The target was a thioredoxin-like fold domain-containing protein from Chloroflexota.

Target sequence: MLPLRVYVSATCTVCKYTYELIERLRTIRPDYPVEVIDLDQDSSKRPAFVFGTPTYVVGETVIALGNPELSTLLAWLDHIARVSI

Starting nanobody, numbered sequentially along the chain: EVQLVESGGGLVQPGGSLRLSCTTSTSISRLNIIGWYRQAPGKQRELVASINSAGITLYADSMKGRFTISRDNARNTVFLEMNNLTTEDTAVYYCNALLFSRGEGLGDYWGQGTQVTVSS

Predicted structure:
Amino acid sequence: MLPLRVYVSATCTVCKYTYELIERLRTIRPDYPVEVIDLDQDSSKRPAFVFGTPTYVVGETVIALGNPELSTLLAWLDHIARVSI
Amino acid sequence: EVQLVESGGGLVQPGGSLRLSCTTSTSISRLNIIGWYRQAPGKQRELVASINSAGITLYADSMKGRFTISRDNARNTVFLEMNNLTTEDTAVYYCNALLFSRGEGLGDYWGQGTQVTVSS
């Protein structure tokens, strides 16, 4: 199961809602590994395909730009898990 | 409750192209994920491509560069453009939709499939 990586930054005014969304996700899917990556603390971890924050990524696949609806995020995580063998 | 109808399959020569269509009974903007799968005789069903409500796509590695998934919200239709087809692409192609609803969780809906045959 590839981790969900969520890229955030200090200049991201909507990233407050990103953290709230992640807490809701962790409550529903405590088994799913989630990594929050703060680009202001470690910009060297920024993949070339990440242009802004927040960006939600699994592997090399961007699954959301900005904060998605929780239902869309949950559906995408389940979908990727089923097709990633 | 969600009905999916595939069309556009048929017989095509190697190197040819086809466009598959999947029409839904509900607005595709309300479906979380719509995708195409295929199953060749004696093989497991495999993902071809999928697209979410925001237009973000996922392709199986073997399909990259030859197949394109797209959506037309006005027509409630998702397309699969298939180019440079080979006999190994012969399969039944299925449309699939995923819909998360709070009271029921993740719903999983399938069409009946459309046959694609690549033969000289």
């Amino acid at each position: 199961m590839l981790p969900l990586r969520v890229y955030v930054s200090a200049t991201c005014t909507v990233c407050k809602y990103t953290y709230e969304l992640i807490e809701r996700l962790r409550t529903i899917r405590p088994d799913y590994p989630v990594e929050v990556i703060d680009l202001d603390q470690d910009s060297s971890k920024r993949p070339a395909f990440v242009f802004g924050t927040p960006t939600y990524v699994v592997g090399e696949t961007v699954i959301a730009l900005g904060n998605p609806e929780l239902s869309t995020l949950l559906a995408w995580l389940d979908h990727i898990a089923r097709v990633s063998i | 409750e969600v009905q999916l109808v595939e069309s556009g399959g048929g017989l095509v020569q190697p190197g040819g192209s086809l466009r598959l269509s999947c029409t839904t009974s509900t607005s595709i903007s309300r479906l979380n994920i719509i995708g195409w799968y295929r199953q060749a005789p004696g093989k497991q069903r495999e993902l071809v491509a999928s697209i979410n409500s925001a237009g973000i796509t996922l392709y199986a590695d073997s399909m990259k560069g030859r197949f394109t998934i797209s959506r037309d919200n006005a027509r409630n239709t998702v397309f699969l453009e298939m180019n440079n087809l080979t006999t190994e692409d012969t399969a039944v192609y299925y449309c699939n939709a995923l819909l998360f609803s709070r009271g029921e969780g993740l719903g999983d809906y399938w069409g009946q499939g459309t046959q694609v045959t690549v033969s000289s």

All structures and binding changes described here were predicted by computation, and none was measured.

## Variant 1: I33G+I56V

As a result of I33G+I56V, predicted affinity toward the target fell. In the starting binder, I33 lay against target A75, W76 and H79, while I56 touched target I63. The variant could not be placed reliably. Glycine removed a whole hydrophobic side chain and valine shortened another, so lost packing was a likely cause, though neither change was tested alone.

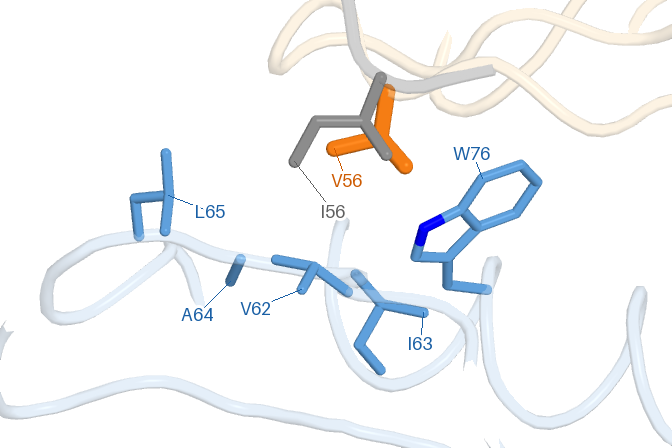
I56V overlaid on the parent pose, with the old side chain gray, the new one orange and target residues, including I63, L65 and W76, blue. Dashes in these pictures mark polar contacts in a single prediction; the text counts only contacts that most of the models share.

## Variant 2: L98K

With L98K, the binder's modelled hold on the target loosened. L98 in CDR3 had rested against target H79, and lysine left no dependable binding geometry. A charged group was probably costly where leucine had supplied a nonpolar surface. The starting design remained the parent sequence.

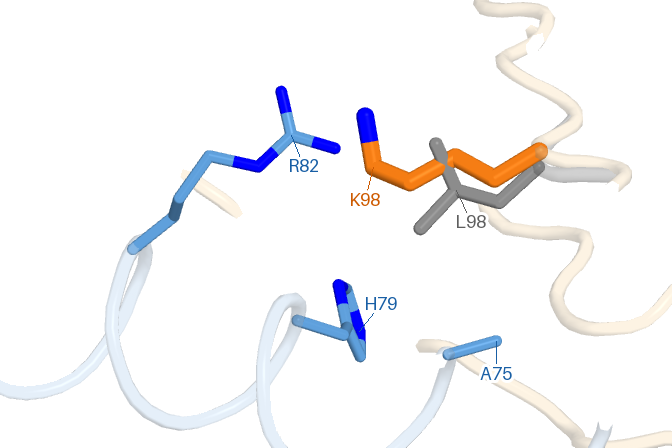
L98K overlaid on the parent pose, near target A75, H79 and R82.

## Variant 3: F100Y+R102L

According to the structural model, F100Y+R102L increased binding. Binder Y100 kept the phenylalanine's contacts with target S71 and L74 and added A75. Binder R102 had lacked a steady partner, whereas leucine brushed target I28 and L74, a plausible match for those aliphatic side chains.

Elsewhere, binder N32 gained packing and S53 a hydrogen bond with target T72, while binder L106 lost target D78. Either change could have driven the improvement, and both entered the parent sequence.

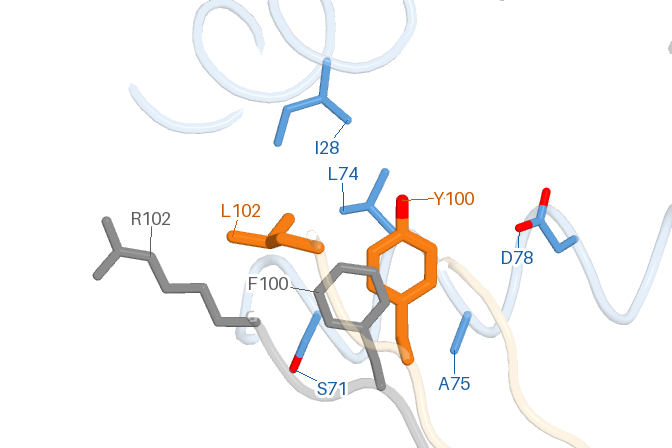
F100Y+R102L beside target I28, S71, L74 and A75.

## Variant 4: N32D+S53R+G107I

As a result of N32D+S53R+G107I, the binder gained predicted affinity. In CDR1, D32 preserved the hydrogen bonds to target S71 and T72, while its packing shifted from T72 to S71. In CDR2, R53 traded serine's hydrogen bond to target T72 for a salt bridge with target E69. Binder position 107 made no lasting contact before or after.

Binder L102 also settled against target I28 and L106 reached target D78 and H79, while I56 lost target L65. The new charge pair may have helped, but its contribution was not isolated. All three changes were carried forward.

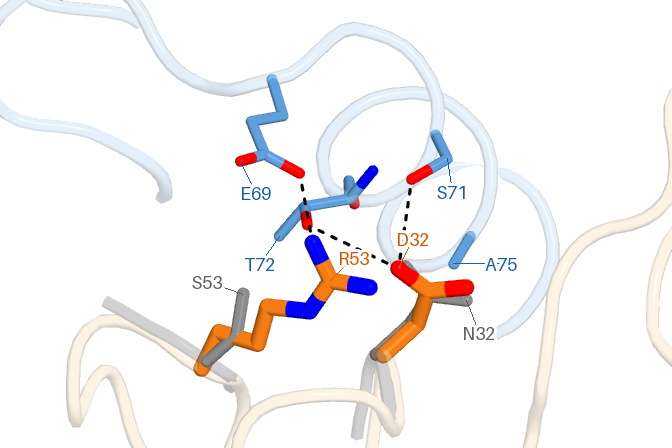
N32D+S53R with target E69, S71, T72 and A75.

## Variant 5: I28L

With I28L, the binder's computed hold was essentially unchanged. This was the binder's own I28, in CDR1, and neither side chain engaged the target consistently, which probably explained the neutral result. The parent sequence kept isoleucine.

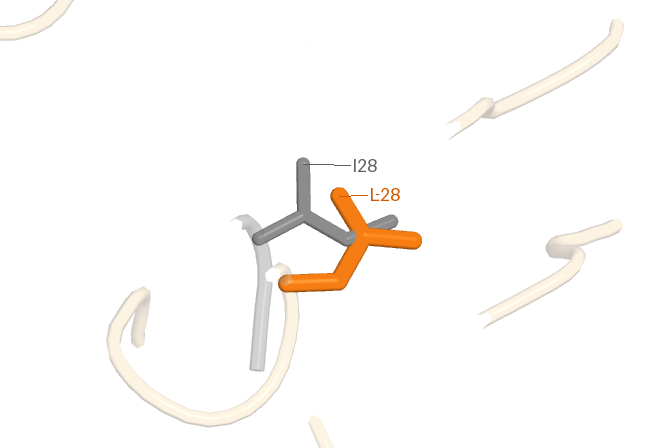
Binder I28L, with no target residue near enough to be drawn.

## Variant 6: N52R

According to the structural model, N52R sharply decreased binding. N52 in CDR2 had nestled against target T72 and W76, a helical turn apart. No convincing complex emerged with arginine, which may have been too long for the site or unsuitable in charge.

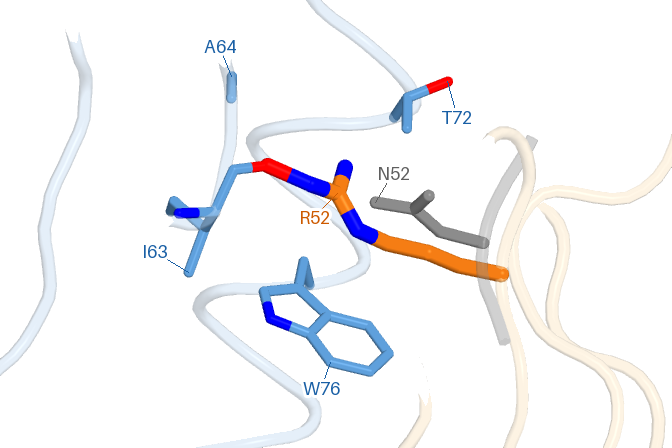
N52R near target I63, A64, T72 and W76.

## Variant 7: S50E+L58R+G105S

As a result of S50E+L58R+G105S, much of the predicted affinity was lost. Binder S50 had hydrogen-bonded to target H79, L58 had leaned on target W76, and G105 had no regular partner. The variant's placement was uncertain. Larger, charged side chains beside those two rings could have disrupted the fit, but no single change could be blamed.

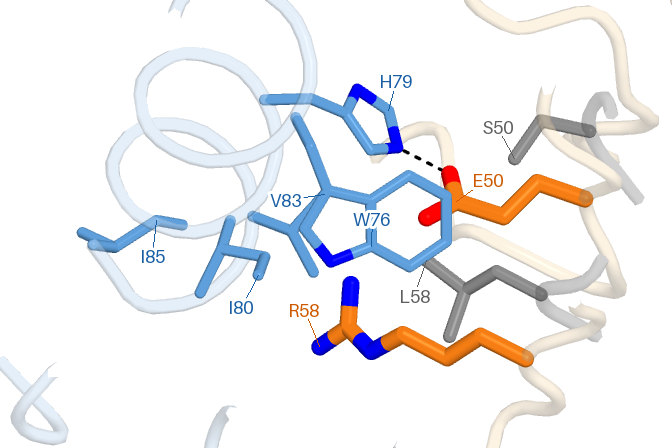
S50E+L58R near target W76, H79, I80 and V83.

## Variant 8: S50M+D108K

With S50M+D108K, the modelled hold loosened greatly, and the binder had no well-defined position. Methionine lacked the hydroxyl that binder S50 had offered target H79. Lysine put a positive charge where binder D108 had formed a salt bridge with target R82, suggesting repulsion. Either could have accounted for the drop.

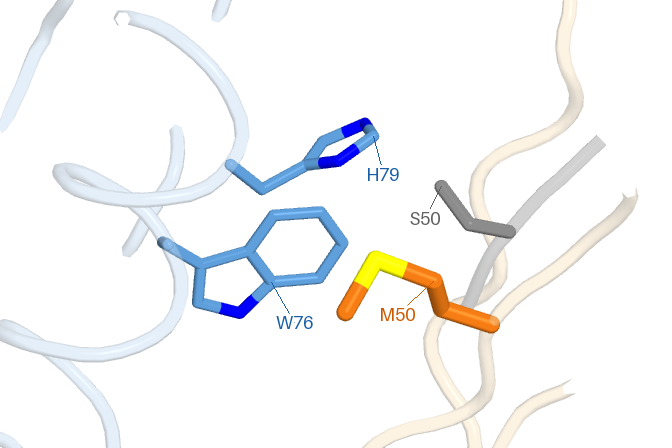
S50M beside target W76 and H79.

## Variant 9: S50L+L106N

According to the structural model, S50L+L106N strongly decreased binding. Binder S50 had bonded to target H79, and L106 had stretched along target A75, D78, H79 and R82. No reliable new contacts could be assigned. Losing a small polar group at one site and a hydrophobic surface at the other might both have hurt.

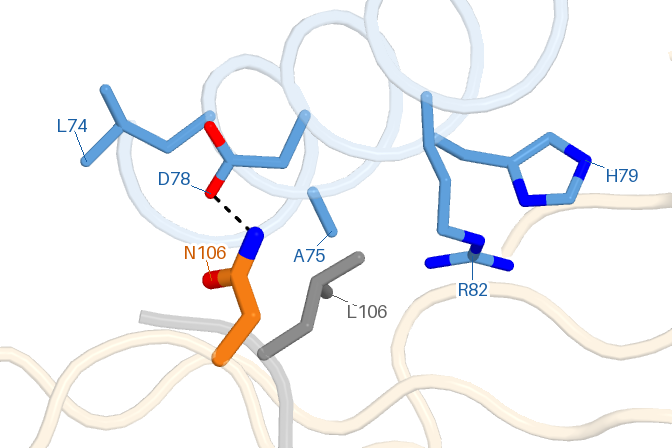
L106N near target A75, D78, H79 and R82.

## Variant 10: D32G+Y100L

As a result of D32G+Y100L, predicted affinity dropped steeply. Binder D32 had hydrogen-bonded to target S71 and T72, and Y100 had covered target S71, L74 and A75. The variant lacked a credible docking arrangement, perhaps because both the carboxylate and the ring were withdrawn from the same stretch of helix.

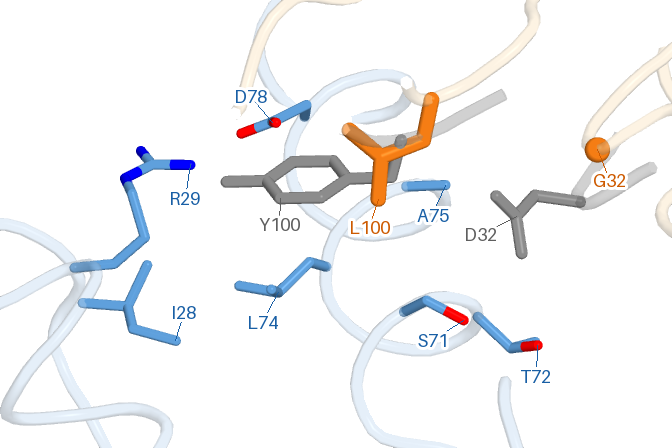
D32G+Y100L with target S71, T72, L74 and A75.

## Variant 11: N52I

With N52I, the binder's expected hold became far looser. Asparagine's contacts with target T72 and W76 gave way to an uncertain pose. Isoleucine was uncharged and much shorter than arginine, so the two results together suggested a need for a side chain both compact and polar.

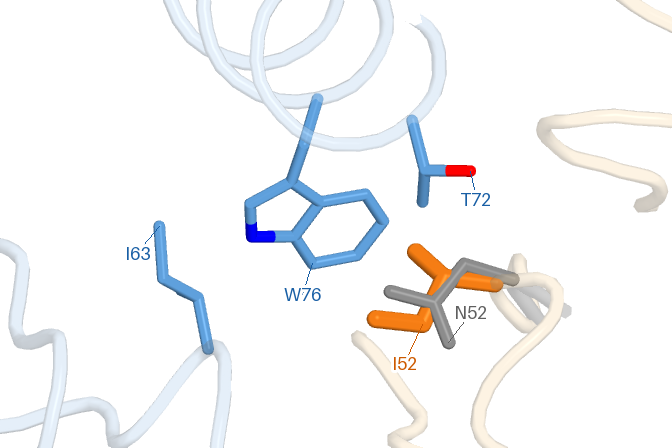
N52I beside target I63, T72 and W76.

## Variant 12: S50H+D108Q

According to the structural model, S50H+D108Q greatly reduced binding, leaving the interface unresolved. Histidine may have crowded target H79, the partner of binder S50, and neutral glutamine could not reproduce the salt bridge from binder D108 to target R82. The parent sequence was still variant 4.

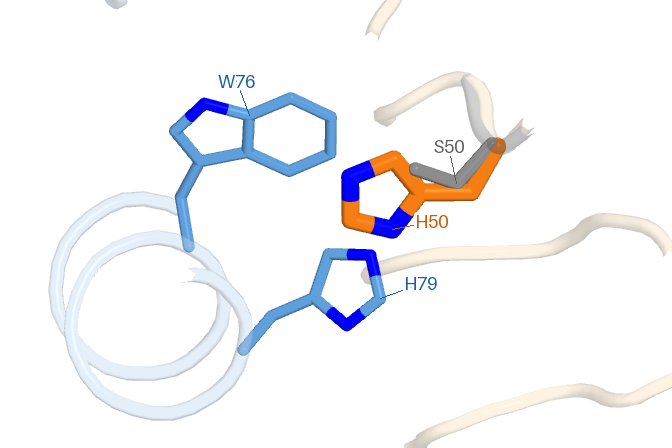
S50H overlaid on the parent pose, beside target W76 and H79.

## Variant 13: N52D

As a result of N52D, the binder gained a great deal of predicted affinity. Aspartate retained the packing against target T72 and W76 and added a hydrogen bond to W76. Its carboxylate probably made a better acceptor for the indole NH while occupying nearly the same space as asparagine.

Nearby, binder R53 exchanged its salt bridge with target E69 for a hydrogen bond to T72, so that bridge appeared dispensable. Binder D32 and I56 regained packing with target T72 and L65, respectively, and L106 lost target H79. N52D joined the parent sequence.

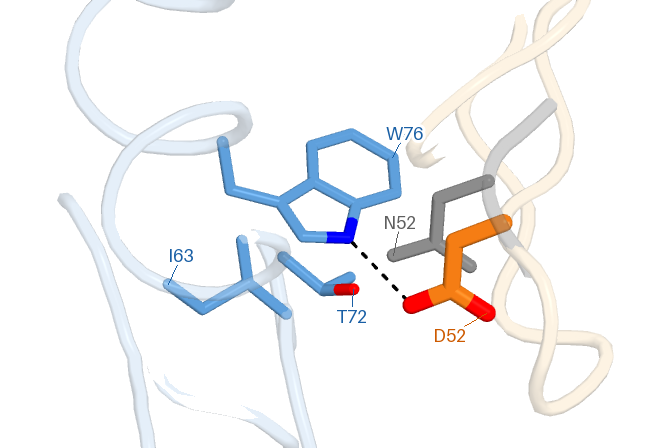
N52D beside target I63, T72 and W76.

## Variant 14: D52F+I56L+L106F

With D52F+I56L+L106F, the computed hold weakened severely, and no trustworthy complex remained. Phenylalanine could not supply binder D52's hydrogen bond to target W76. The other changes stayed hydrophobic but altered the shapes of binder I56, against target I63, A64, L65 and W76, and L106, against target A75, D78 and R82, so they may also have contributed.

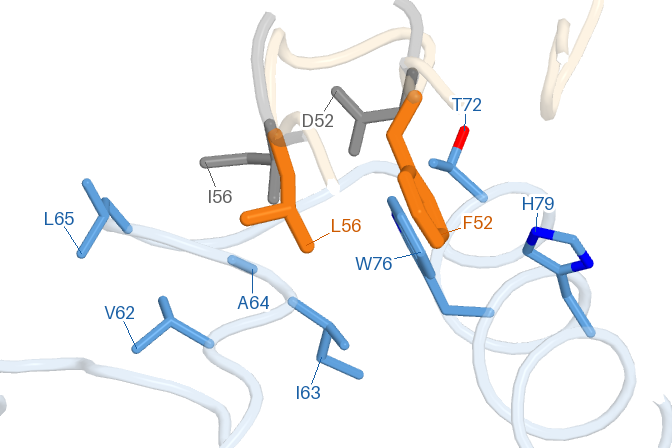
D52F+I56L overlaid on the parent pose, near target I63, L65, T72 and W76.

## Variant 15: S50Y+L106Y+D108E

According to the structural model, S50Y+L106Y+D108E cut binding substantially. The binder's orientation became unclear. The tyrosines added bulk where S50 had met target H79 and L106 had met target A75, D78 and R82. Glutamate kept the charge for pairing with R82 but lengthened the side chain. Crowding along the helix was one possible explanation.

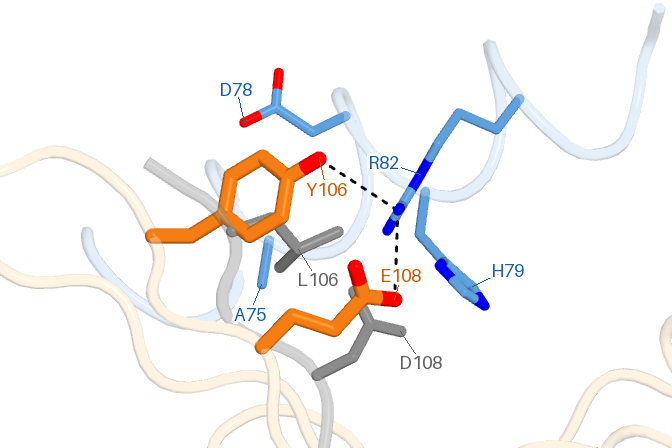
L106Y+D108E with target A75, D78, H79 and R82.

## Variant 16: Y100L

As a result of Y100L alone, predicted affinity suffered a large loss. The binder's tyrosine had spanned target S71, L74 and A75, and the leucine variant could not be docked with confidence. A broad ring seemed to suit this surface better than a branched aliphatic group. This change could therefore have explained variant 10 by itself, leaving the effect of D32G unknown.

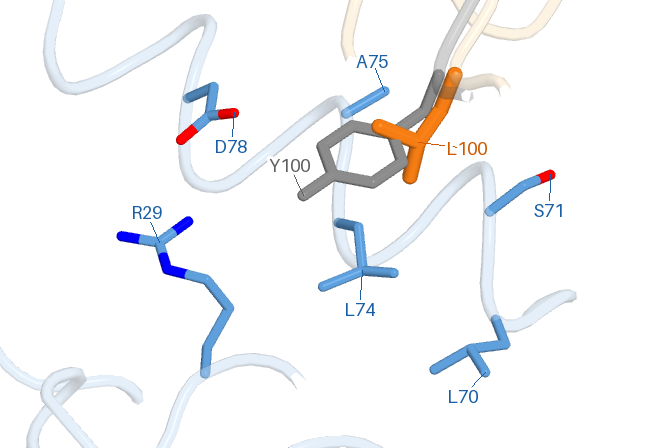
Y100L overlaid on the parent pose, near target S71, L74 and A75.

## Variant 17: I56F+L58V+Y100F

With I56F+L58V+Y100F, the modelled hold loosened markedly. Binder F56 lay along the target strand at V62, I63 and L65, giving up A64 and W76. Binder V58 kept target W76 and added T61, F100 lost target S71, and S50 no longer packed against target H79. The new strand contacts apparently did not offset the losses on the helix, though the changes could not be judged separately. None was kept.

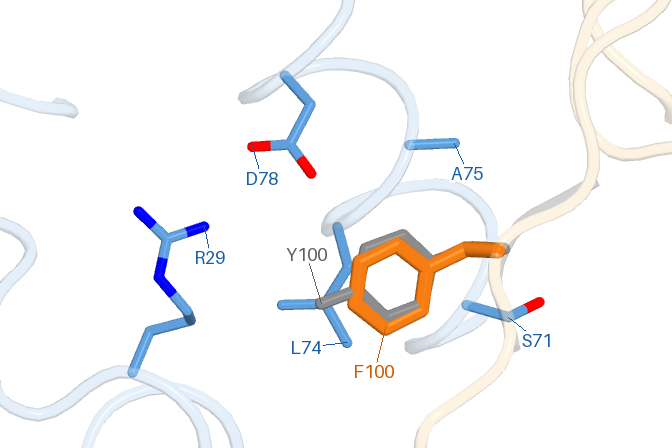
Y100F near target S71, L74, A75 and D78.

## The final design and what the target favored

The best design was variant 13, predicted to bind far better than the start and carrying N32D+N52D+S53R+F100Y+R102L+G107I.

Final sequence: EVQLVESGGGLVQPGGSLRLSCTTSTSISRLDIIGWYRQAPGKQRELVASIDRAGITLYADSMKGRFTISRDNARNTVFLEMNNLTTEDTAVYYCNALLYSLGEGLIDYWGQGTQVTVSS

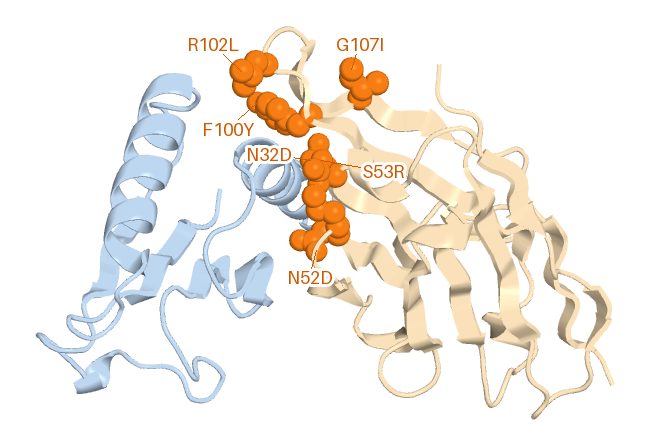
The final complex, with the target pale blue, the binder pale orange and side chains that differ from the start as orange spheres.

The predictions favored a binder that followed the target helix from S71 to V83. The clearest preferences, each supported by a single change, were aspartate at binder 52 to bond with target W76, tyrosine over leucine at 100 to cover target S71, L74 and A75, and leucine over lysine at 98 beside target H79.

Support for the rest came from contacts and combined changes. Short polar side chains paired binder D32 with target S71 and T72, S50 with target H79, and D108 with target R82, while R53 also bonded to target T72. Aliphatic binder residues supplied the packing: I33, I56 and L58 around target W76, L106 along the helix, L102 on target I28 and framework L47 on target V83.

The predictions argued against long or hydrophobic residues at binder 52 and against removing the ring at 100. Every variant that enlarged S50 or replaced I56, L58, L106 or D108 also fared worse, although always alongside other changes, so keeping those residues was the safer reading.